# Reading a nanobody interface, side chain by side chain

The target is a bacterial tRNA (cytidine(34)-2'-O)-methyltransferase.

Target sequence: MLVALFEPEIPQNTGNIIRLCANVGLSLDVVKPLGFTLNDKHLKRAGLDYHDRVTIFQHADAESFYAHHADRRVIAFSTKATHYYHHFQFMETDVLLFGPESRGLDQHTLSRCDATLRLPMQPVSRSLNLANTVSIVVYEALRQCDFRGLV

Starting nanobody, numbered sequentially rather than by an antibody scheme: QVQLQESGGGLVAAGGSLRLSCAASGNSDFIFIMGWYRQAPGKERELVASITKRGATKYADSVKGRFTISRDNAKNTVYLAMASLKPEDTAVYYCAASYFPGRSRRSYRPEDYQYWGQGTQVTVSS

A model of the two together, with the target as the first chain:
């Protein structure tokens, strides 16, 4: 299982996600373009000293990303989805894909995924912060495998 | 639950062509892999071809270049175009589907599939 960020825009969110991935033993993919550089001061501050503990794989574009994961399920998260994340059965080989903060995943990108899921929210809510969304989804997937390898 | 309905089987002369279809109904939106297996009398069920939701395919060596698997995700339907048919292709053809990848990323064994159709007979006369 790994986390993939599609064209992430806010370095603090990516830094927080790096910290999450380090602490639960997940790798991180990012699909270019990024809204910041990986040397960004705010990214490094949010990620603290966890950067050395995470394998970060950069993809030049969406095509490279999908080709790299041709034999894995790509599971997207979008407020426009009709299926809830907590009803879905995750696997350890899944790629969990999250969109850019300002616009989410577009329909073209969603149509190329194996499933599209949402988190339940209050009816008038717009969306959750990217780092919060990633953490919630990752911990549900980990709960389903009984937190194997974690204490 | 997912139900699989095969169609397109029948009797055909050697060298001929057939096209099998398999439609998935029920909770079919998240089906990851679909495939065709065949079983001749007295033989084990064997892979013919498989296809993932994103179009990655595998073929048995015995059918490469003659058979083509394809998938329409909007209709949750998988197809097997069979050309240059041989008497050795005579078997019951089963559609199979699963929500999950196989336990081996390089192999899709019968036990990796959650759902099976009832089969359709293909008979190739000499």
């Amino acid at each position: 299982m790994l986390v993939a960020l599609f064209e992430p825009e806010i370095p603090q969110n990516t830094g927080n996600i790096i910290r999450l991935c380090a602490n639960v033993g997940l790798s991180l993919d990012v699909v270019k373009p990024l809204g910041f550089t990986l040397n960004d001061k705010h990214l490094k501050r949010a990620g603290l000293d966890y950067h050395d503990r995470v394998t970060i794989f950069q993809h030049a574009d969406a095509e490279s990303f999908y080709a790299h994961h041709a034999d894995r399920r790509v599971i997207a998260f979008s407020t426009k989805a009709t299926h809830y994340y907590h009803h879905f059965q995750f696997m350890e080989t899944d790629v969990l894909l999250f969109g850019p903060e300002s616009r989410g995943l577009d329909q073209h990108t969603l149509s190329r995924c194996d499933a599209t899921l949402r988190l339940p929210m209050q009816p008038v809510s717009r969306s959750l912060n990217l780092a919060n969304t990633v953490s919630i989804v990752v911990y549900e997937a980990l709960r389903q495998c009984d937190f194997r390898g974690l204490v | 639950q997912v139900q699989l309905q095969e169609s397109g089987g029948g009797l055909v002369a050697a060298g001929g062509s057939l096209r099998l279809s398999c439609a998935a109904s029920g909770n079919s939106d998240f089906i990851f892999i679909m495939g065709w297996y065949r079983q001749a009398p007295g033989k084990e069920r064997e892979l013919v071809a498989s296809i993932t939701k994103r179009g990655a395919t595998k073929y048995a060596d015995s059918v490469k270049g003659r058979f083509t698997i394809s998938r329409d995700n909007a209709k949750n339907t998988v197809y097997l175009a069979m050309a240059s048919l041989k008497p050795e292709d005579t078997a019951v053809y089963y559609c199979a589907a699963s929500y999950f990848p196989g336990r081996s990323r390089r192999s899709y064994r019968p036990e990796d599939y959650q759902y099976w159709g009832q089969g359709t007979q293909v008979t190739v006369s000499s």

All structures and outcomes here come from a prediction model, not from measurement, and real binding may differ.

## The binder's CDR2 and CDR3

The starting nanobody has no reliably modelled position on the target, so what happens with asparagine in place of its Ala56 in CDR2 and arginine in place of its Tyr99 in CDR3? Predicted affinity rises, and this variant becomes the template. Asn56 rests against the target's Ala70 and hydrogen bonds to its backbone, while Arg99 makes a backbone hydrogen bond to the target's Arg73. These bonds may fix the nanobody along that loop, though neither mutation can be credited alone.

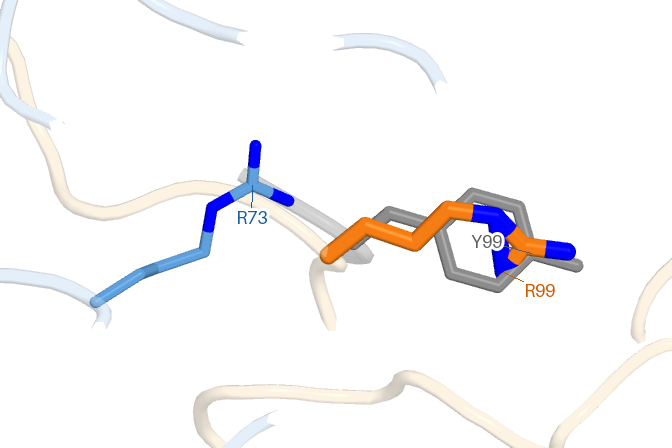
Arginine in place of Tyr99 near the target's Arg73, with the old side chain gray, the new one orange and target residues blue. In every panel, a dashed line is a polar contact in that particular model; the text follows the consensus of the predictions, so the two can differ.

## The binder's aromatic residues and their neighbors

The template's Phe30, in CDR1, lies against the target's His83, Phe88 and Ala115. Its Pro101 meets the target's Arg73 and Met91, and its Arg105 the target's Asp71. What if these three become tyrosine, leucine and glutamate, respectively? Computed binding goes down sharply, and no dependable pose remains. Glutamate could repel Asp71, and either larger side chain could crowd the surface.

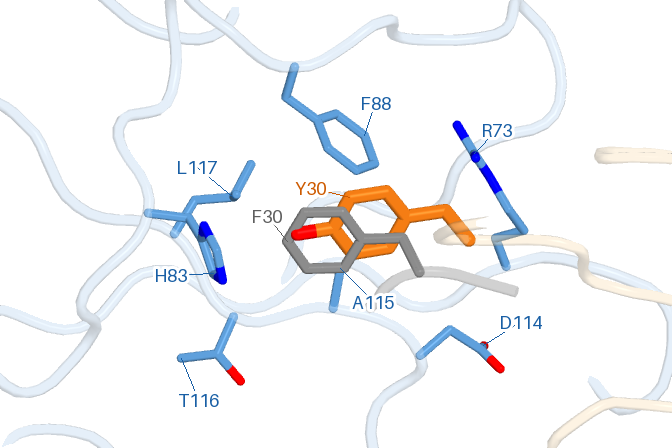
Tyrosine in place of Phe30, near the target's His83, Phe88 and Ala115.

What about valine in place of Phe32, tyrosine in place of Asn56 and lysine in place of Arg105? The original residues touch, in turn, the target's Arg72, Arg73 and Asp114; its Ala70; and its Asp71. The calculation strongly disfavors the variant and cannot place it with confidence. Lysine keeps the charge, so suspicion falls more on losing the Phe32 ring or the Asn56 hydrogen bond.

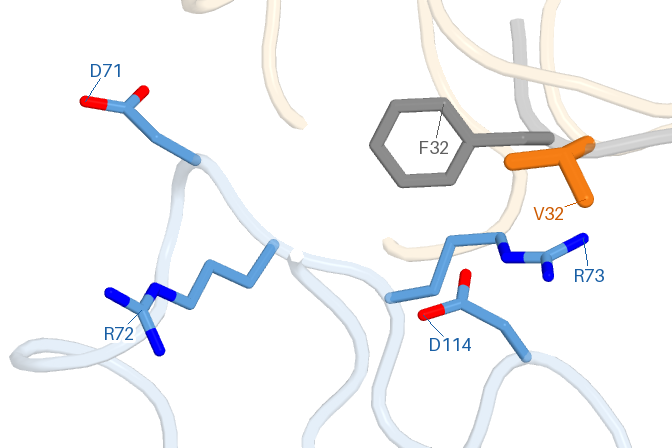
Valine in place of Phe32, near the target's Arg72, Arg73 and Asp114.

The binder's Phe100 covers the target's Arg73, Gln89 and Met91. How does glutamate fare there, together with tryptophan in place of Phe32 and serine in place of Arg105, the residue beside the target's Asp71? The combination is predicted to diminish binding, and its pose is uncertain. Glutamate might pair with an arginine, but it probably cannot replace a broad nonpolar face.

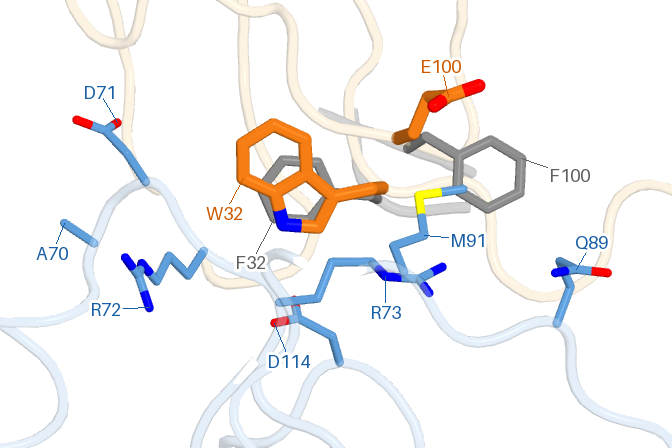
Tryptophan in place of Phe32 and glutamate in place of Phe100, near the target's Arg72, Arg73, Gln89 and Met91.

Suppose tyrosine takes the place of Phe100 on that patch, and lysine the place of Asn56 beside the target's Ala70: what follows? Predicted affinity is essentially unchanged, and the template stays. Tyr100 keeps all of phenylalanine's partners. Lys56 trades the hydrogen bond for a salt bridge with the target's Asp71, while the binder's Arg54 stops nestling against the target's Asp114. Gains and losses may cancel.

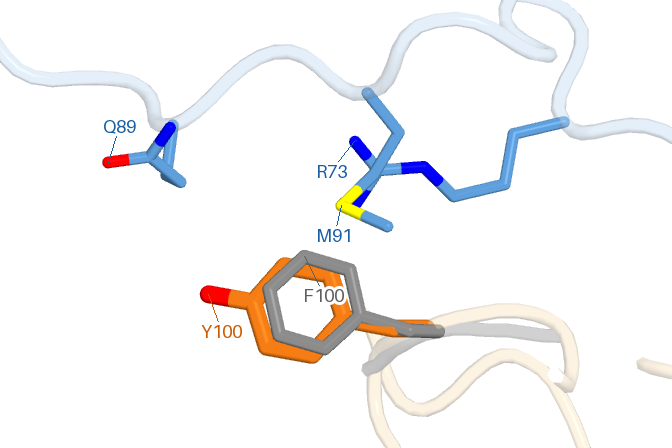
Tyrosine in place of Phe100, beside the target's Arg73, Gln89 and Met91.

What comes of tyrosine in place of Phe30, by the target's Phe88, with tryptophan in place of Arg99, which bonds to the target's Arg73? Computed binding drops steeply, leaving no trustworthy pose. Both variants with Tyr30 have now fared badly, hinting that a hydroxyl suits this site poorly, although tryptophan's bulk could also be responsible.

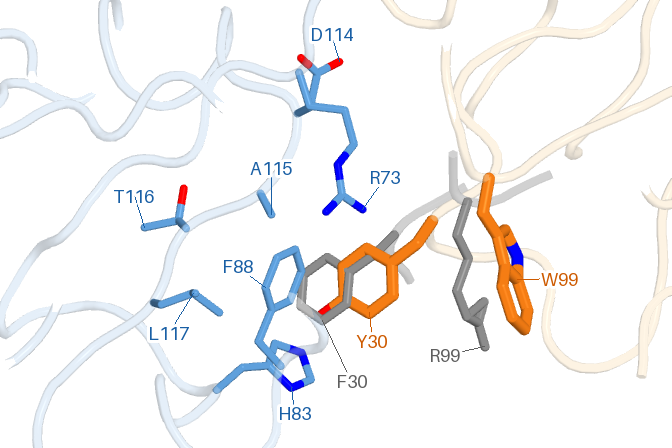
Tyrosine in place of Phe30 and tryptophan in place of Arg99, near the target's Arg73, His83, Phe88 and Ala115.

The binder's Phe32, Arg99 and Phe100 all meet the target's Arg73. How do proline, threonine and leucine do in their respective places? They are heavily disfavored by the calculation, which finds no settled arrangement. Two rings that can lie against arginine vanish together, and proline may also distort CDR1.

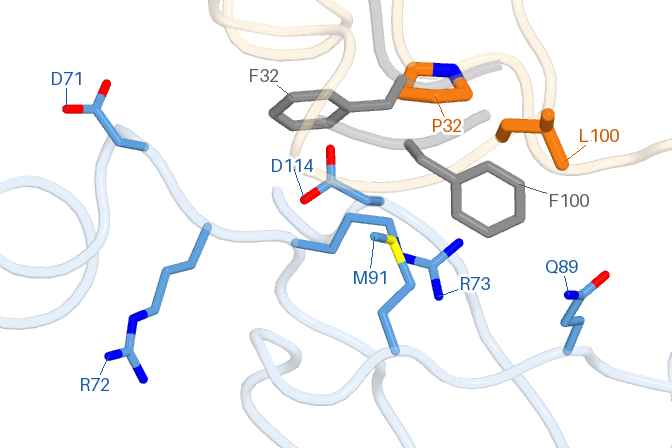
Proline in place of Phe32 and leucine in place of Phe100, near the target's Arg72, Arg73 and Met91.

## Along the binder's CDR3

What happens with glutamate in place of Arg99, lysine in place of Arg105 and tryptophan in place of Tyr108? Arg99 bonds to the target's Arg73, Arg105 leans on the target's Asp71, and Tyr108 just grazes that aspartate. Computed binding holds about level, so the template is kept. Glu99 retains the backbone hydrogen bond despite the reversed charge, suggesting that the main chain matters more here. Lys105 still reaches Asp71 but nears the like-charged Arg72 of the target, and Trp108 makes no lasting contact.

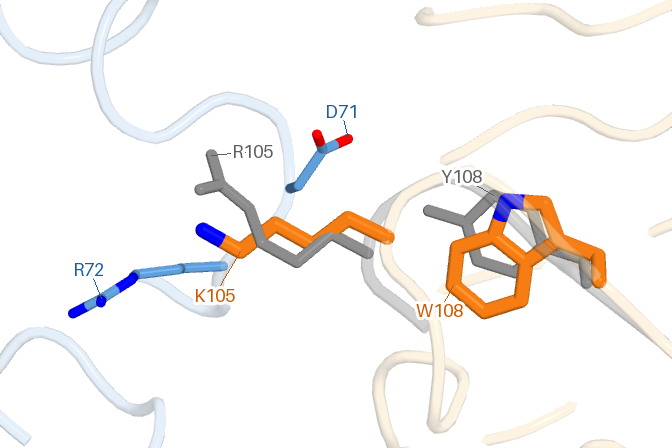
Lysine in place of Arg105 and tryptophan in place of Tyr108, with the target's Asp71 and Arg72.

Both Phe100 and Pro101 of the binder touch the target's Arg73 and Met91. What if the ring moves along, with leucine in place of Phe100 and phenylalanine in place of Pro101? Predicted affinity falls. Leu100 keeps only Met91, and Phe101 merely brushes the target's Asp71 and Met91. Neither reaches Arg73, so the ring seems more useful at position 100.

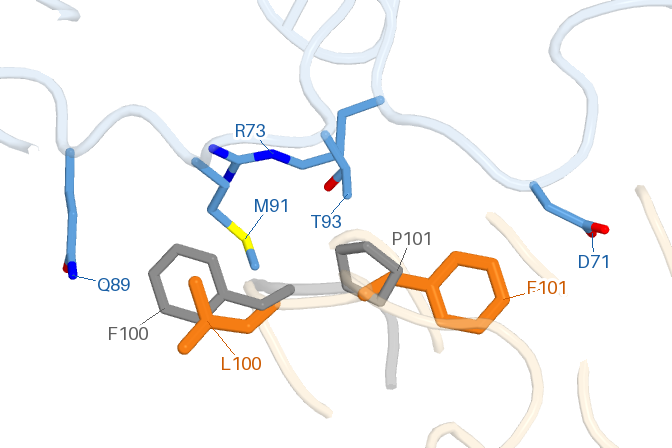
Leucine in place of Phe100 and phenylalanine in place of Pro101, near the target's Arg73, Gln89 and Met91.

And histidine in place of Pro101, next to the target's Arg73 and Met91, with lysine in place of Arg105, next to its Asp71? This pair is predicted to diminish binding, and the pose becomes unreliable. Since Lys105 was tolerated in another variant, histidine is the likelier cause, perhaps through its size.

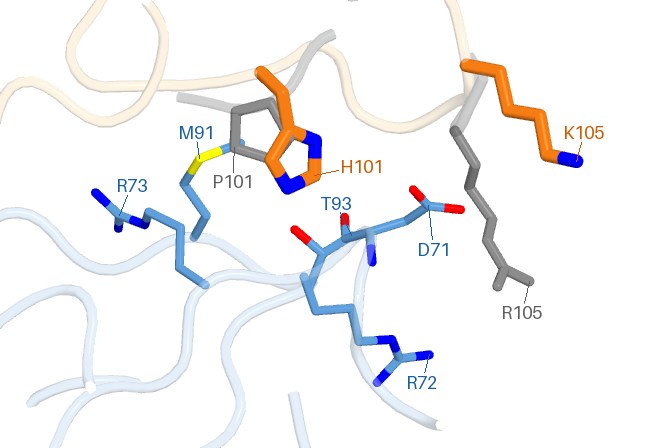
Histidine in place of Pro101 and lysine in place of Arg105, near the target's Asp71, Arg73 and Met91.

## The binder's Arg54 and the middle of CDR3

The binder's Arg54 hydrogen bonds to the backbone of the target's His69 and Arg72 and forms a salt bridge with its Asp114. What does leucine do there, alongside tryptophan in place of Phe32, which also touches Asp114? Computed binding goes far down, with no credible pose. Leucine's side chain can make none of those polar links, and tryptophan may add crowding.

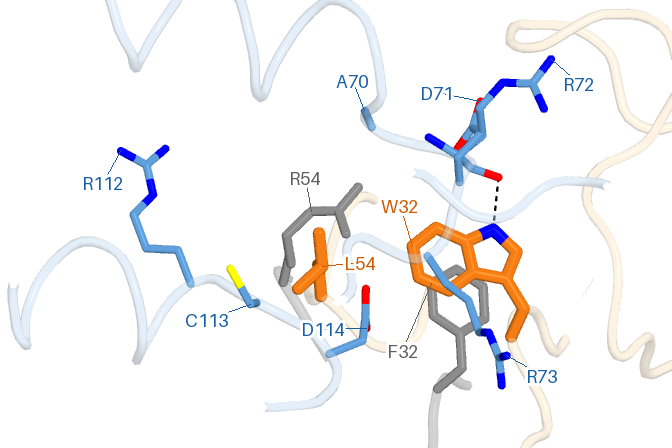
Leucine in place of Arg54 and tryptophan in place of Phe32, near the target's Arg72, Arg73 and Asp114.

What about alanine in place of both Pro101, which touches the target's Arg73 and Met91, and Gly102, which has no regular partner? The pair is predicted to boost binding greatly, and this variant becomes the template. Ala101 touches only Met91 and Ala102 makes no steady contact. Elsewhere, however, the binder's Phe30 gains the target's Leu117, and its Lys58 forms a salt bridge with the target's Asp71. A reshaped CDR3 may let the whole nanobody sit better.

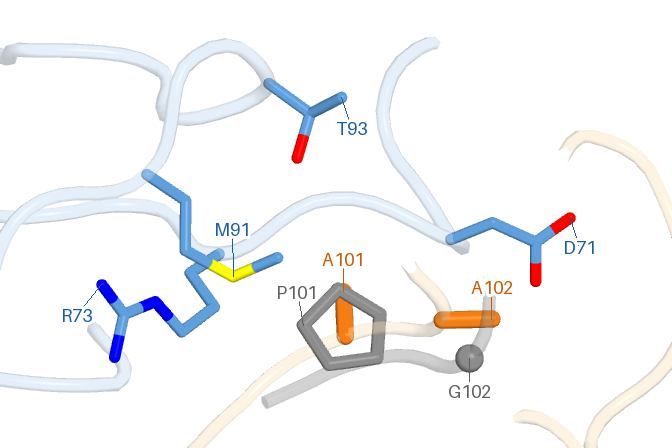
Alanine in place of Pro101 and Gly102, near the target's Arg73 and Met91.

What if proline returns in place of Ala101, beside the target's Met91, while leucine replaces Phe100 over the target's Arg73, Gln89 and Met91? Predicted affinity falls a long way. Pro101 regains Arg73, but Leu100 lacks that contact, and the binder's Lys58 loses its salt bridge. Proline may undo the improved seating, though the missing ring could matter as much.

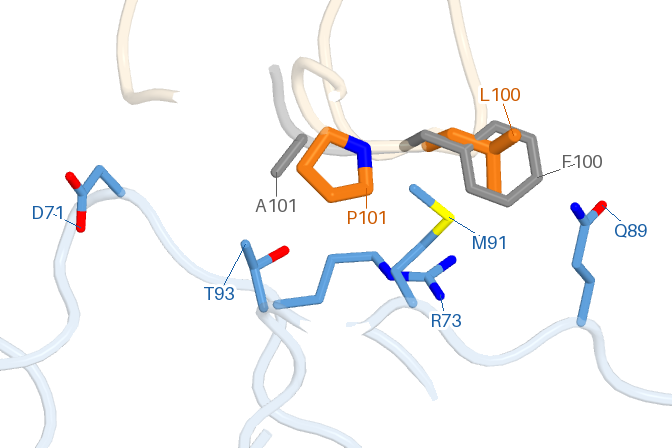
Leucine in place of Phe100 and proline in place of Ala101, near the target's Arg73, Gln89 and Met91.

How do threonine in place of Arg54, alanine in place of Asn56 and methionine in place of Ala101 fare? Arg54 links the target's His69, Arg72 and Asp114, while the other two touch its Ala70 and Met91, respectively. The variant is strongly disfavored by the calculation and has no well-defined pose. Threonine is short and uncharged, so the loss of arginine's network is one plausible cause.

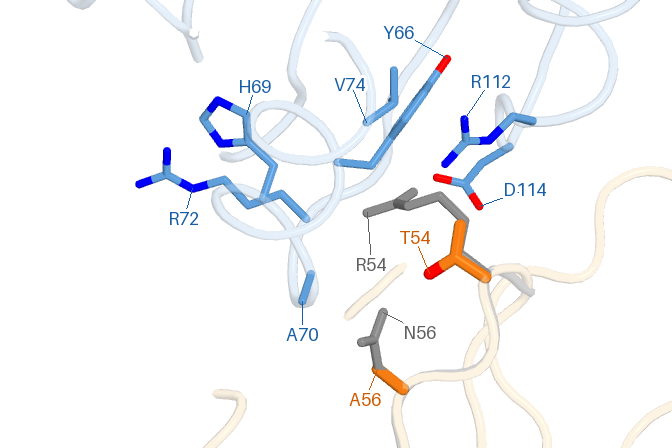
Threonine in place of Arg54 and alanine in place of Asn56, laid onto the template's pose near the target's His69, Ala70, Arg72 and Asp114.

## The binder's CDR1 and surrounding positions

The binder's Ser28, Ile33 and Ser107 have no sustained contact with the target. What happens when isoleucine, valine and glycine take their respective places? Computed binding goes up, and the variant becomes the template. The new residues make no steady contact either, so contacts do not explain the gain. An effect on loop shape is possible.

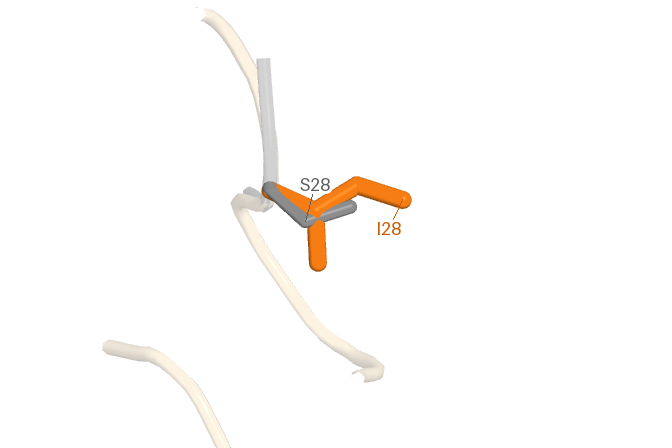
Isoleucine in place of Ser28, with no target residue close enough to draw.

What of serine in place of Phe30, against the target's His83, Phe88 and Ala115, and methionine in place of Phe32, against its Arg72, Arg73 and Asp114? Predicted affinity plunges, and the model cannot dock the variant reliably. A small polar group and a flexible chain probably cannot stand in for two flat rings.

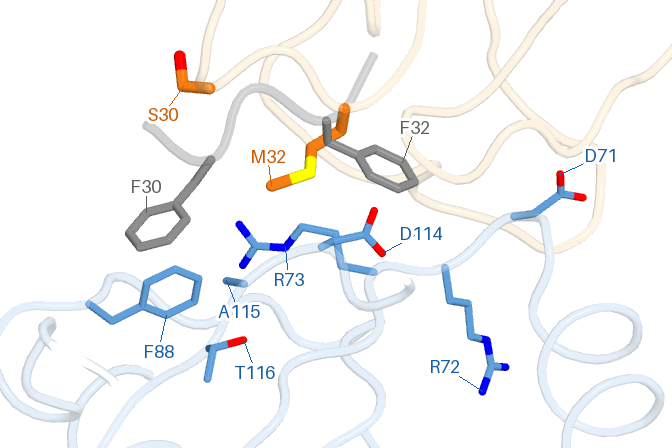
Serine in place of Phe30 and methionine in place of Phe32, near the target's Arg72, Arg73, Phe88 and Ala115.

The binder's Lys53 hydrogen bonds to the backbone of the target's Asp114, and its Phe100 and Ala101 both touch the target's Met91. What follows with arginine, serine and tyrosine in their respective places? The mutations are predicted to diminish binding severely, and the pose is again in doubt. Losing the ring at 100 and adding bulk at 101 echo earlier losses, so Arg53 cannot be judged separately.

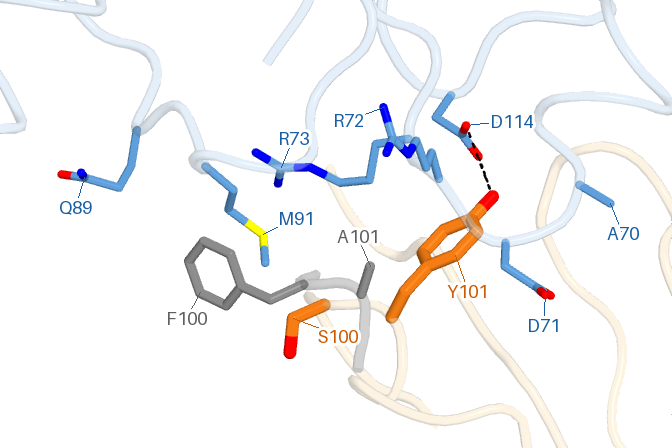
Serine in place of Phe100 and tyrosine in place of Ala101, near the target's Arg73, Gln89 and Met91.

## The whole interface

The best design overall carries Ile28, Val33, Asn56, Arg99, Ala101, Ala102 and Gly107. It has a confidently modelled interface and far better predicted binding than the start.

Its sequence is: QVQLQESGGGLVAAGGSLRLSCAASGNIDFIFVMGWYRQAPGKERELVASITKRGNTKYADSVKGRFTISRDNAKNTVYLAMASLKPEDTAVYYCAASRFAARSRRGYRPEDYQYWGQGTQVTVSS

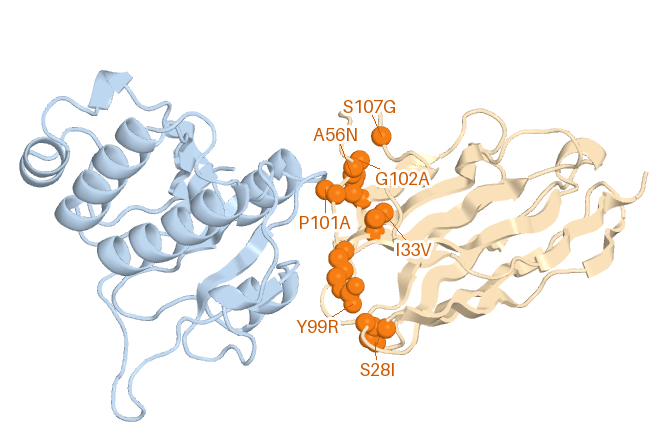
The final complex, with the target pale blue, the binder pale orange and side chains that differ from the start as orange spheres.

What does this target want from a binder? The predictions favor three aromatic residues: Phe30 against the target's His83, Phe88 and Ala115; Phe32 against its Arg72, Arg73 and Asp114; and phenylalanine or tyrosine at 100 over its Arg73, Gln89 and Met91.

They also favor a polar, positively charged CDR2. The binder's Lys53 and Arg54 engage the target's Asp114, with Arg54 also bonding to the backbone of the target's His69 and Arg72. Its Asn56 and Lys58 meet the target's Asp71 through a hydrogen bond and a salt bridge. In CDR3, position 99 supplies a backbone bond with either arginine or glutamate, and a small alanine at 101, paired with Ala102, fares best.

Because mutations always came in groups, the warnings are inferences: the predictions argue against replacing Phe30 or Phe32, even with other aromatics, removing the ring at 100, giving up Arg54, or putting a bulky side chain at 101.